Designing a minibinder for ADP-ribose pyrophosphatase

How can a small helical protein hold a surface that is part charged and part greasy? The site on ADP-ribose pyrophosphatase from Lacticaseibacillus brantae mixes basic loop residues with nonpolar side chains and exposed backbone. A binder must cover the nonpolar parts while repaying the polar groups for the water they lose.

Target sequence: MSELAQAYTLILVETPAGILLINRKKPPYRGLWNALGGKIEPDETPKAGAQRELVEESGLTLTAAKLQANGVVHWYVDGQFRADLYLFSGTTTQTGAWPLMTREGLLAAVDREWLTAPDNLGIVADLKALLPRWLAGEQHAYRSDFTGTKFESLVIADD

Starting binder, 90 residues: MSEEEKEDIEIEKFNKLLKIVQERFPPGIGENQLLSRLLAFVEAFDDDDDDEFTEEKKEAYEELFEILAKYFGDNEEEAKELMEELLEVV

Computed backbone of the complex, before any changes:
Amino acid sequence: MSELAQAYTLILVETPAGILLINRKKPPYRGLWNALGGKIEPDETPKAGAQRELVEESGLTLTAAKLQANGVVHWYVDGQFRADLYLFSGTTTQTGAWPLMTREGLLAAVDREWLTAPDNLGIVADLKALLPRWLAGEQHAYRSDFTGTKFESLVIADD
Amino acid sequence: MSEEEKEDIEIEKFNKLLKIVQERFPPGIGENQLLSRLLAFVEAFDDDDDDEFTEEKKEAYEELFEILAKYFGDNEEEAKELMEELLEVV
């Protein structure tokens, strides 16, 4: 009954100013841009966790109907299963005071063209690998593999 | 002073620097390279009691100056003036 004890959510929300990302203050991804998100709590569905984390990190609220599920990443480190990452996306007309440094990190709405540029090195590597299908609205199971903190690969692992 | 109060002061300082930069550039200059270089600059100069101009500080300064100079269309004097303003805050 603790299958969600090792689960996280990742959330991409398009706002009028761009797609909301965070540059985290803490390792391992300090200095690189990542999706919003965090741990899913034990009594929480992945979507409820995504709603809560979105509010906590950005102040934006989206109803469950406005959040699209985009699948799950089975995250492996050194060959060992680490956690499931549940992917969500949404669109809103809400605005915020971005860019803004917060306790979670530097929050910014970024241009989709910049985000998807092939030569972009400012984004965490696993996010960069996920973006083409995630932004296209696809829903898959994926497997990601890391050696320590180094991203090695992302593959579709649809059941 | 608690760790949370120290963190709040650092956040307010960074958001001041952000406002200074954004006032010089039109809305939509939120290129993440600029934001990332500004963050690295603030972190490098956050060793506030050390007057030594370390290699880390030099690299962070030069990288931020480079992107600011680009935004000022080769007007390096305006970029230098902005860098001086930012250094006064950090």
């Amino acid at each position: 009954m603790s299958e969600l004890a090792q689960a996280y959510t990742l959330i991409l929300v398009e706002t009028p100013a761009g797609i909301l990302l965070i540059n985290r203050k803490k390792p391992p991804y300090r200095g690189l841009w990542n999706a919003l998100g965090g741990k899913i709590e034990p009594d929480e569905t992945p979507k409820a966790g995504a709603q809560r984390e979105l509010v906590e990190e950005s102040g934006l609220t989206l109803t469950a109907a406005k959040l699209q599920a985009n699948g799950v990443v089975h995250w492996y480190v050194d060959g060992q299963f680490r956690a499931d990452l549940y992917l969500f996306s949404g669109t809103t007309t809400q605005t915020g005071a971005w860019p803004l440094m917060t306790r979670e990190g530097l929050l910014a709405a970024v241009d989709r063209e910049w985000l998807t540029a092939p030569d972009n090195l400012g984004i965490v590597a696993d996010l960069k690998a996920l973006l083409p299908r995630w932004l296209a609205g696809e829903q898959h199971a994926y497997r990601s593999d890391f050696t320590g903190t180094k991203f090695e690969s992302l593959v579709i692992a649809d059941d | 002073m608690s760790e949370e109060e120290k963190e709040d002061i650092e956040i307010e300082k960074f958001n001041k620097l952000l406002k200074i930069v954004q006032e010089r550039f039109p809305p939509g200059i939120g290129e993440n390279q600029l934001l990332s270089r500004l963050l690295a600059f603030v972190e490098a100069f956050d060793d506030d009691d050390d007057d030594e101009f370390t290699e880390e500080k030099k690299e962070a300064y030069e990288e931020l100056f480079e992107i600011l100079a680009k935004y000022f269309g080769d007007n390096e004097e305006e970029a230098k003036e902005l860098m001086e303003e930012l250094l006064e805050v950090v």

All structures here are computed, and every binding outcome is a prediction drawn from a modeled interface, with nothing measured. Each step makes substitutions in the current lead, the best design so far, and is compared with it.

1. Problem: Would E7D, in the binder's first helix, make a stronger or a weaker candidate for binding? Solution: Weaker, the model suggests. E7 forms salt bridges with the target's K25 and R103, while the variant cannot be placed reliably. Aspartate keeps the charge but is one carbon shorter, so it may lack the reach. The starting design remains the lead.

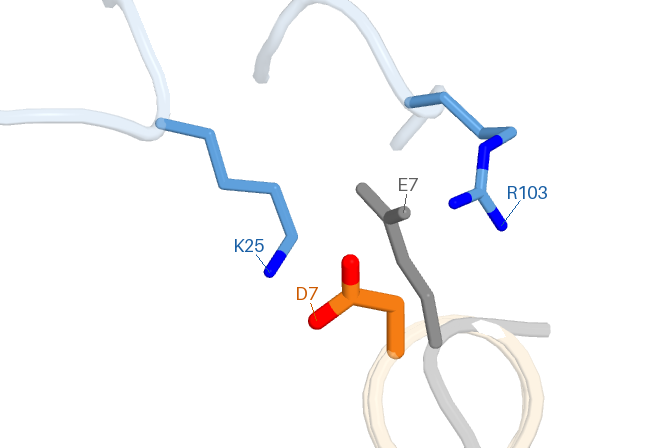
E7D near the target's K25 and R103, with the old side chain gray, the new one orange and target residues blue, as in all the close-ups. In every panel, a dashed line is a polar contact in that particular model; the discussion ignores those that don't recur across predictions.

2. Problem: Do I11Y and L18Q, both in helix 1, weaken or strengthen the association? Solution: They are predicted to weaken it. I11 rests against the target's M101, T102 and R103, and L18 against its P99. The variant has no dependable binding geometry. A bulky ring or a polar amide could each disturb this packing, and neither is kept.

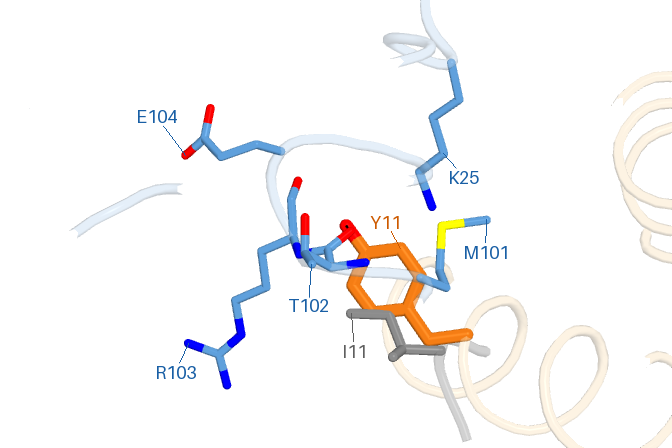
I11Y with the target's K25, M101, T102, R103 and E104.

3. Problem: Assume L35A in helix 2 and A60R in helix 3 are introduced. Is binding predicted to drop? Solution: No, it is predicted to rise. L35 lies against the target's W33 and P99, whereas A35 only grazes its N23, W33 and L106. Position 60 makes no lasting contact either way. The binder shifts: its E10 pairs with target K25, its I29 meets target W33, and its G30 backbone hydrogen-bonds to target W114. The smaller alanine may permit this reseating, though its effect is not isolated. Both substitutions enter the lead.

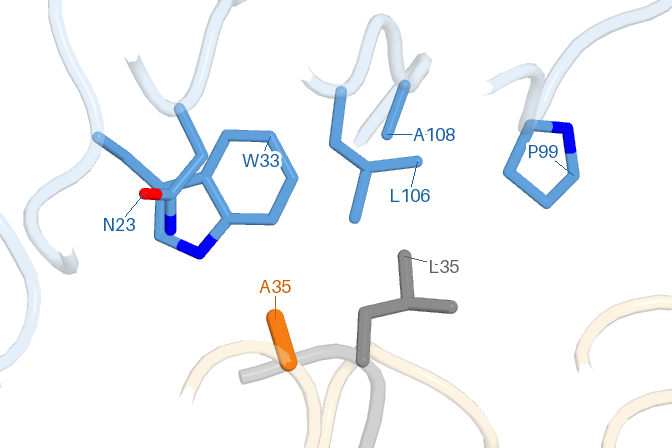
L35A with the target's N23, W33, P99, L106 and A108.

4. Problem: Does E43M, in helix 2, gain or lose affinity relative to the current lead? Solution: It loses a great deal of predicted affinity. E43 forms a salt bridge with the target's R30. Neutral methionine cannot, and the model finds no convincing placement, which suggests that the charge helps anchor this helix. E43 stays.

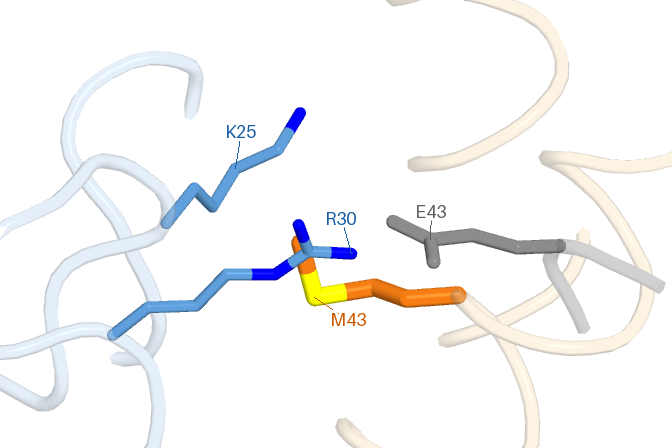
E43M with the target's K25 and R30.

5. Problem: Would I29F, in the loop after helix 1, give a stronger or a weaker candidate? Solution: Much weaker, by prediction. I29 nestles against the target's W33, P99 and A108, but the variant's position is uncertain. Both side chains are hydrophobic, so the ring's size and shape are the likely trouble. I29 stays.

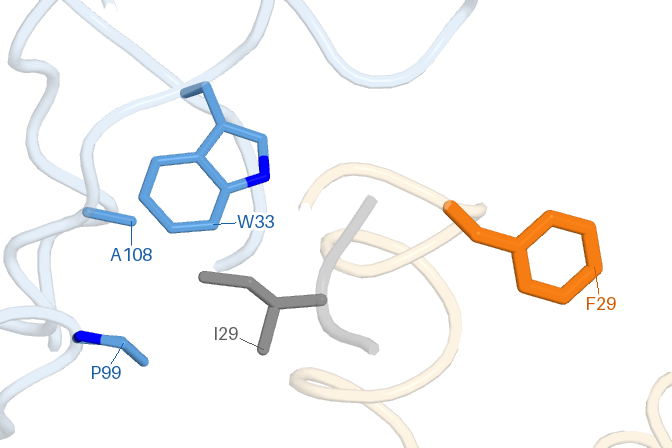
I29F laid onto the earlier design's pose, with the target's W33, P99 and A108.

6. Problem: Does L38M, in helix 2, weaken or strengthen the association? Solution: It strengthens it in the model. Neither leucine nor methionine touches the target consistently, and the binder's E10 even loses its salt bridge to target K25. The contacts do not explain the gain. M38 joins the lead.

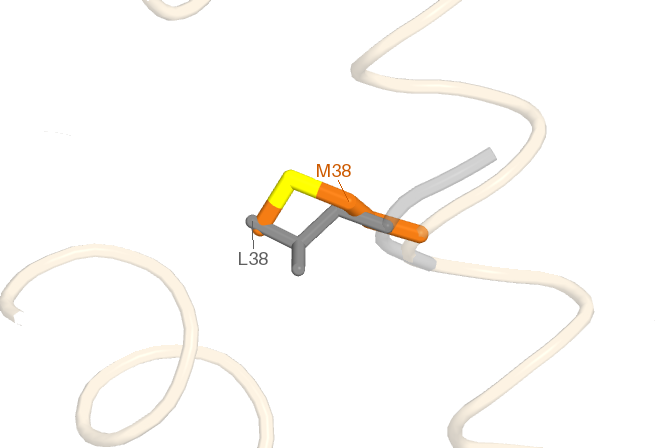
L38M, with no target residue close enough to be drawn.

7. Problem: Suppose L39Y is made in helix 2. Is binding predicted to drop? Solution: No, it is predicted to rise sharply. L39 touches the target's K25 and R30. Y39 keeps these, extends to its R24 and M101, and hydrogen-bonds to both the backbone and the side chain of its N23. Target K25 also trades binder E7 for E10. Tyrosine probably suits this mixed patch because its ring covers nonpolar atoms while its hydroxyl satisfies polar ones. Y39 is carried forward.

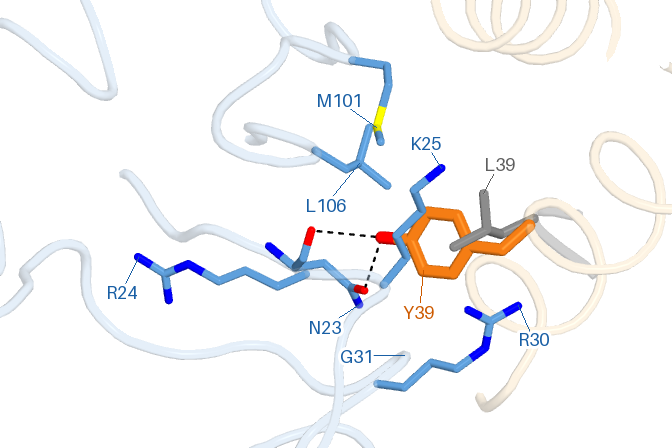
L39Y with the target's N23, R24, K25, R30, G31, M101 and L106.

8. Problem: Does E10L, in helix 1, gain or lose affinity? Solution: The computed affinity falls steeply. E10 pairs with the target's K25, whereas L10 has no stable partner. Binder E7 takes over the lysine, and Y39 loses its hydrogen bond to the side chain of target N23. Glutamate here may help organize the tyrosine's surroundings, and it is retained.

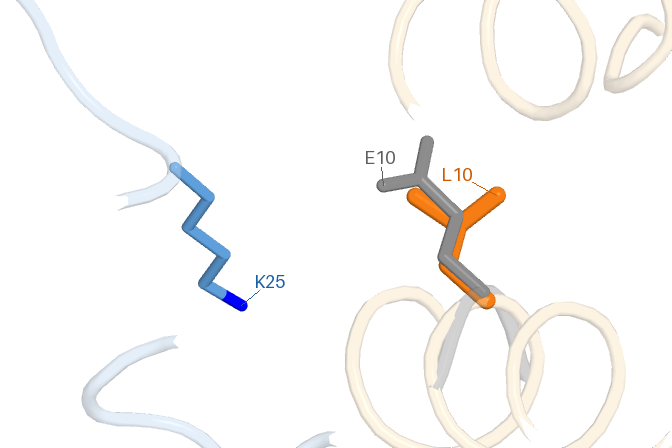
E10L with the target's K25.

9. Problem: Would S36Y, in helix 2, be a stronger or a weaker candidate? Solution: Far weaker, the prediction says. S36 just brushes the target's G31, and the variant settles into no trustworthy arrangement. A rigid ring may not fit so near the target's backbone. The lead is unchanged.

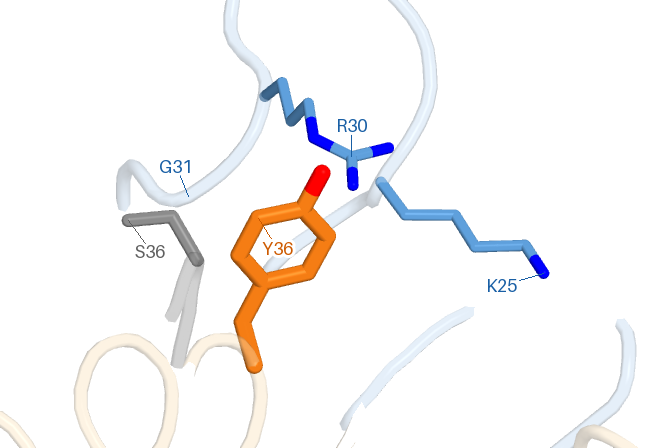
S36Y laid onto the earlier design's pose, with the target's K25, R30 and G31.

10. Problem: Does N15L, in helix 1, weaken or strengthen the association? Solution: It is expected to weaken it greatly. N15 lies against the target's M101 and hydrogen-bonds to its backbone; the variant cannot be docked with confidence. Leucine is similar in size but has no amide, pointing to the hydrogen bond as the important feature. N15 stays.

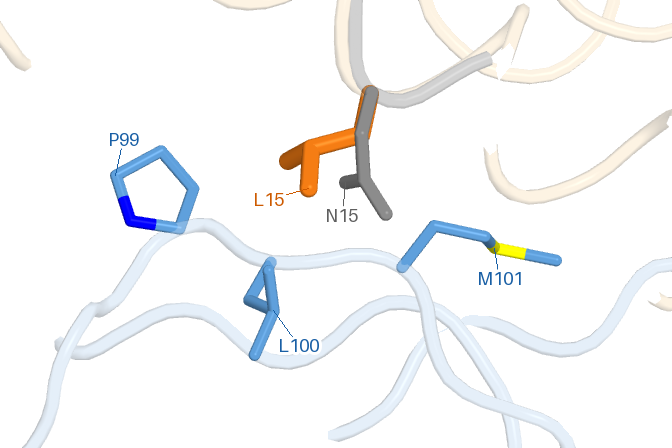
N15L laid onto the earlier design's pose, with the target's P99, L100 and M101.

11. Problem: Assume Y39S is introduced with the loop substitution D46T. Is binding predicted to drop? Solution: Yes, and by a wide margin. S39 loses the tyrosine's hydrogen bonds and packing, only skimming target M101. Position 46 has no regular contact before or after. Binder E10, L18 and E43 also let go of target K25, L100 and R30, respectively. Serine's hydroxyl probably cannot reach without the ring, although the substitutions are not tested separately. Both are dropped.

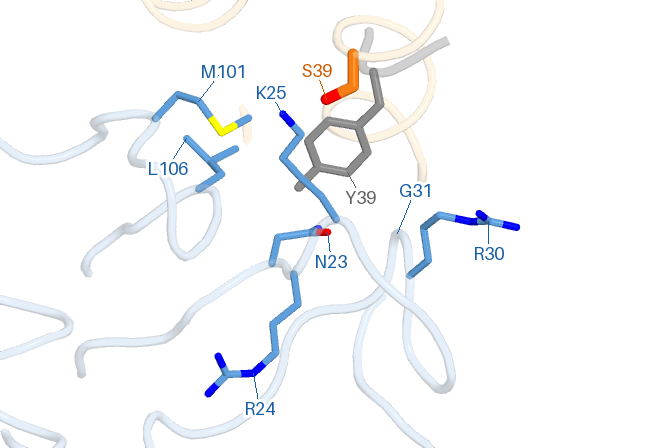
Y39S with the target's N23, R24, K25, R30, G31, M101 and L106.

12. Problem: Does I11P, in helix 1, gain or lose affinity? Solution: It suffers a large predicted loss. I11 sits on the target's M101, T102 and R103, while the variant has no well-defined bound position. Proline lacks a backbone NH, so it likely distorts the helix as well as removing packing. I11 stays.

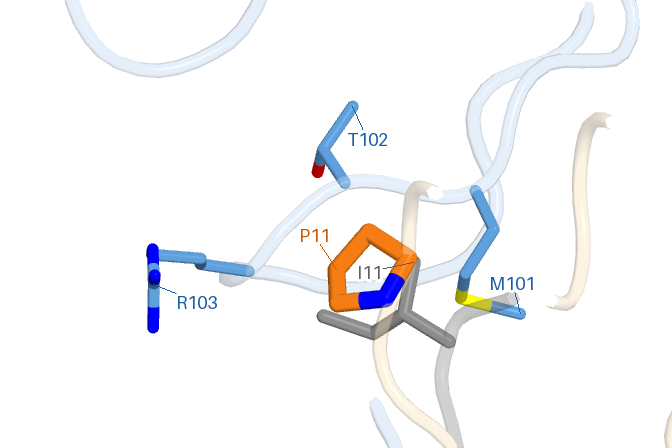
I11P with the target's M101, T102 and R103.

13. Problem: Would E7D with L18V, both in helix 1, make a stronger or a weaker candidate? Solution: Weaker, as modeled. E7's salt bridge to the target's R103 fades to a faint touch with D7. L18 covers the target's P99 and L100, but V18 reaches only P99. Binder N32 gains a hydrogen bond to the backbone of target G122, apparently too little to offset the shorter side chains. Neither substitution is adopted.

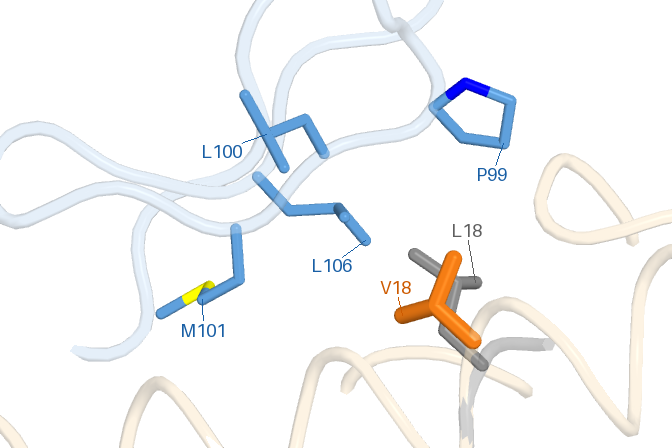
L18V with the target's P99, L100, M101 and L106.

14. Problem: Does E43Q, in helix 2, weaken or strengthen the association? Solution: It weakens the modeled association markedly. The salt bridge to the target's R30 disappears, and Q43 finds no steady replacement. Target K25 swaps binder E10 for E7 and gains a hydrogen bond from Y39. Meanwhile, binder Y39 loses the backbone of target N23, and binder L18 leaves target L100. Glutamine nearly matches glutamate in shape, which implicates the missing charge. E43 stays.

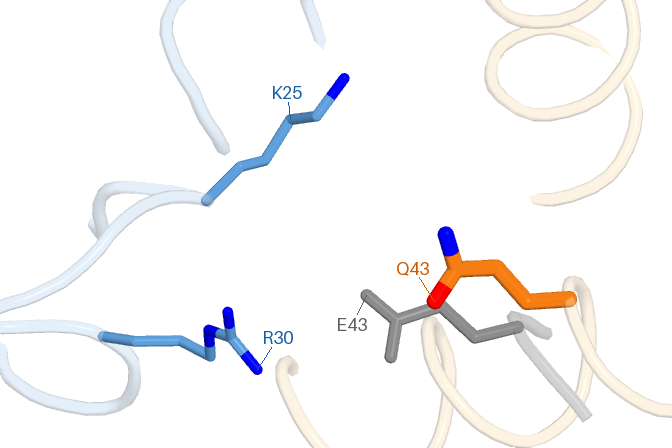
E43Q with the target's K25 and R30.

15. Problem: Suppose I11L in helix 1 and E43D in helix 2 are combined. Is binding predicted to drop? Solution: Yes, it is predicted to drop heavily. L11 keeps isoleucine's partners, and D43 bridges to target K25 as well as R30. Binder E7, N32 and S36 gain contacts with target R103, G122 and G31, respectively. However, binder E10 loses target K25, and Y39 loses its hydrogen bond to the side chain of target N23. Exact geometry may matter more than added contacts, but neither substitution can be singled out. The lead stands.

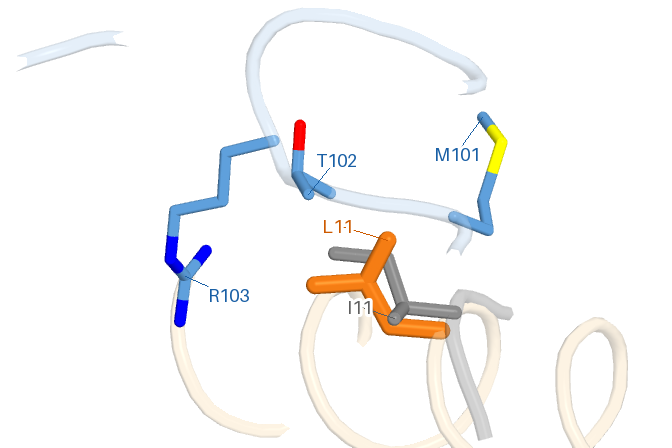
I11L with the target's M101, T102 and R103.

16. Problem: Do S36E in helix 2, D46T in a loop and K58I in helix 3 together gain or lose affinity? Solution: They gain predicted affinity. S36 lightly touches the target's G31, and E36 lightly touches both its R30 and G31. Positions 46 and 58 make no persistent contact before or after. A flexible acid near arginine is plausibly helpful, but it forms no salt bridge, and the credit cannot be divided. All three are carried forward.

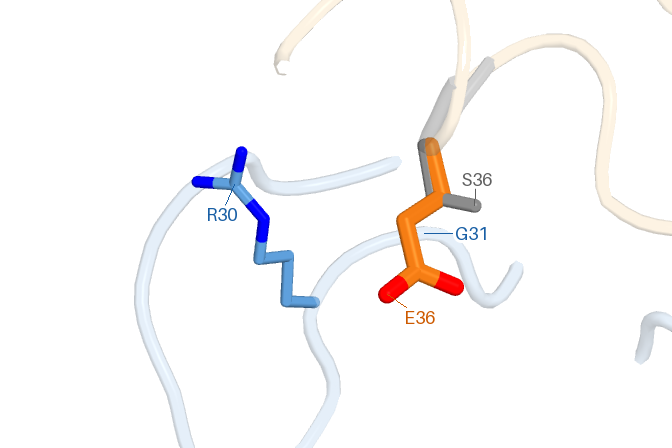
S36E with the target's R30 and G31.

17. Problem: Would E10D, I11V and L18E, all in helix 1, give a stronger or a weaker candidate? Solution: Much weaker, according to the model. In the lead, E10 pairs with target K25, I11 covers target M101, T102 and R103, and L18 covers target P99 and L100. The variant cannot be positioned reliably. Shorter side chains at 10 and 11, or a charge against a nonpolar patch at 18, could each contribute. None is kept.

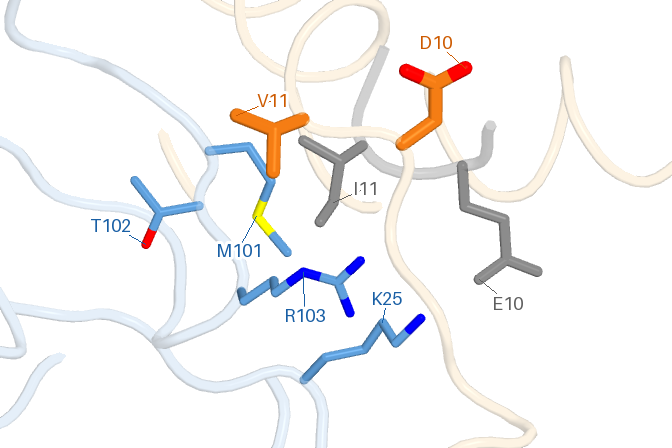
I11V and E10D laid onto the earlier design's pose, with the target's K25, M101, T102 and R103.

18. Problem: In the current lead, does E43M in helix 2 weaken or strengthen the association? Solution: It is predicted to weaken it severely. E43 now bridges to both K25 and R30 of the target, while M43 holds neither. Binder E7 replaces E10 at target K25, L18 leaves target L100, and Y39 loses the backbone of target N23. Much the same follows E43Q, suggesting that this charge steadies the wider interface. E43 stays.

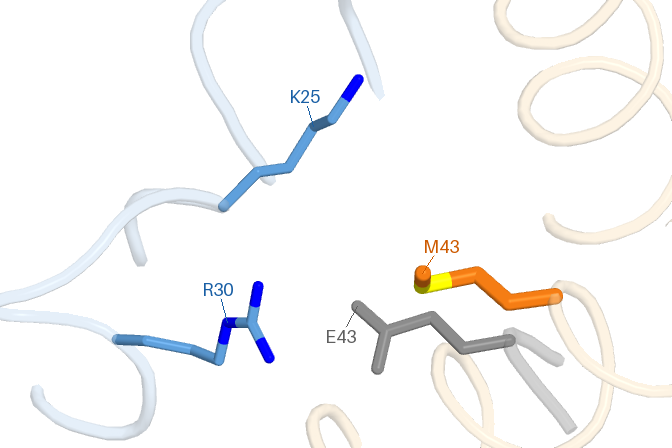
E43M with the target's K25 and R30.

The best design is the lead from step 16, carrying L35A, S36E, L38M, L39Y, D46T, K58I and A60R. Its interface is modeled with confidence, and it is predicted to bind far better than the starting design.

Final sequence: MSEEEKEDIEIEKFNKLLKIVQERFPPGIGENQLAERMYAFVEAFTDDDDDEFTEEKIERYEELFEILAKYFGDNEEEAKELMEELLEVV

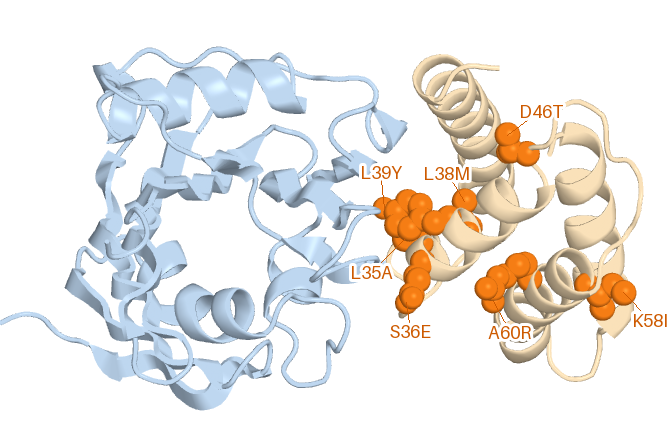
The whole final complex, with the target pale blue, the binder pale orange and side chains that differ from the start shown as orange spheres.

What does this target want from a binder? The predictions favor acids facing its basic residues: binder E4, E7 and D8 at target R103, E10 at K25, and E43 at K25 and R30. They favor tyrosine at binder position 39, packing among the target's R24, K25, R30 and M101 while hydrogen-bonding to its N23. Along the target's stretch from P99 to R103, they favor the binder's nonpolar I11, F14 and L18, with N15 bonding to the backbone of target M101. The binder's I29 covers target W33 and L106, though neither F14 nor the acids at 4 and 8 are tested by substitution.

The predictions disfavor removing the charge at binder positions 10 or 43, shortening E7, replacing N15 with leucine, putting proline at 11, and placing aromatic rings at 29 or 36. Even conservative swaps on the binding face call for caution, since reach and shape appear to matter alongside charge and polarity.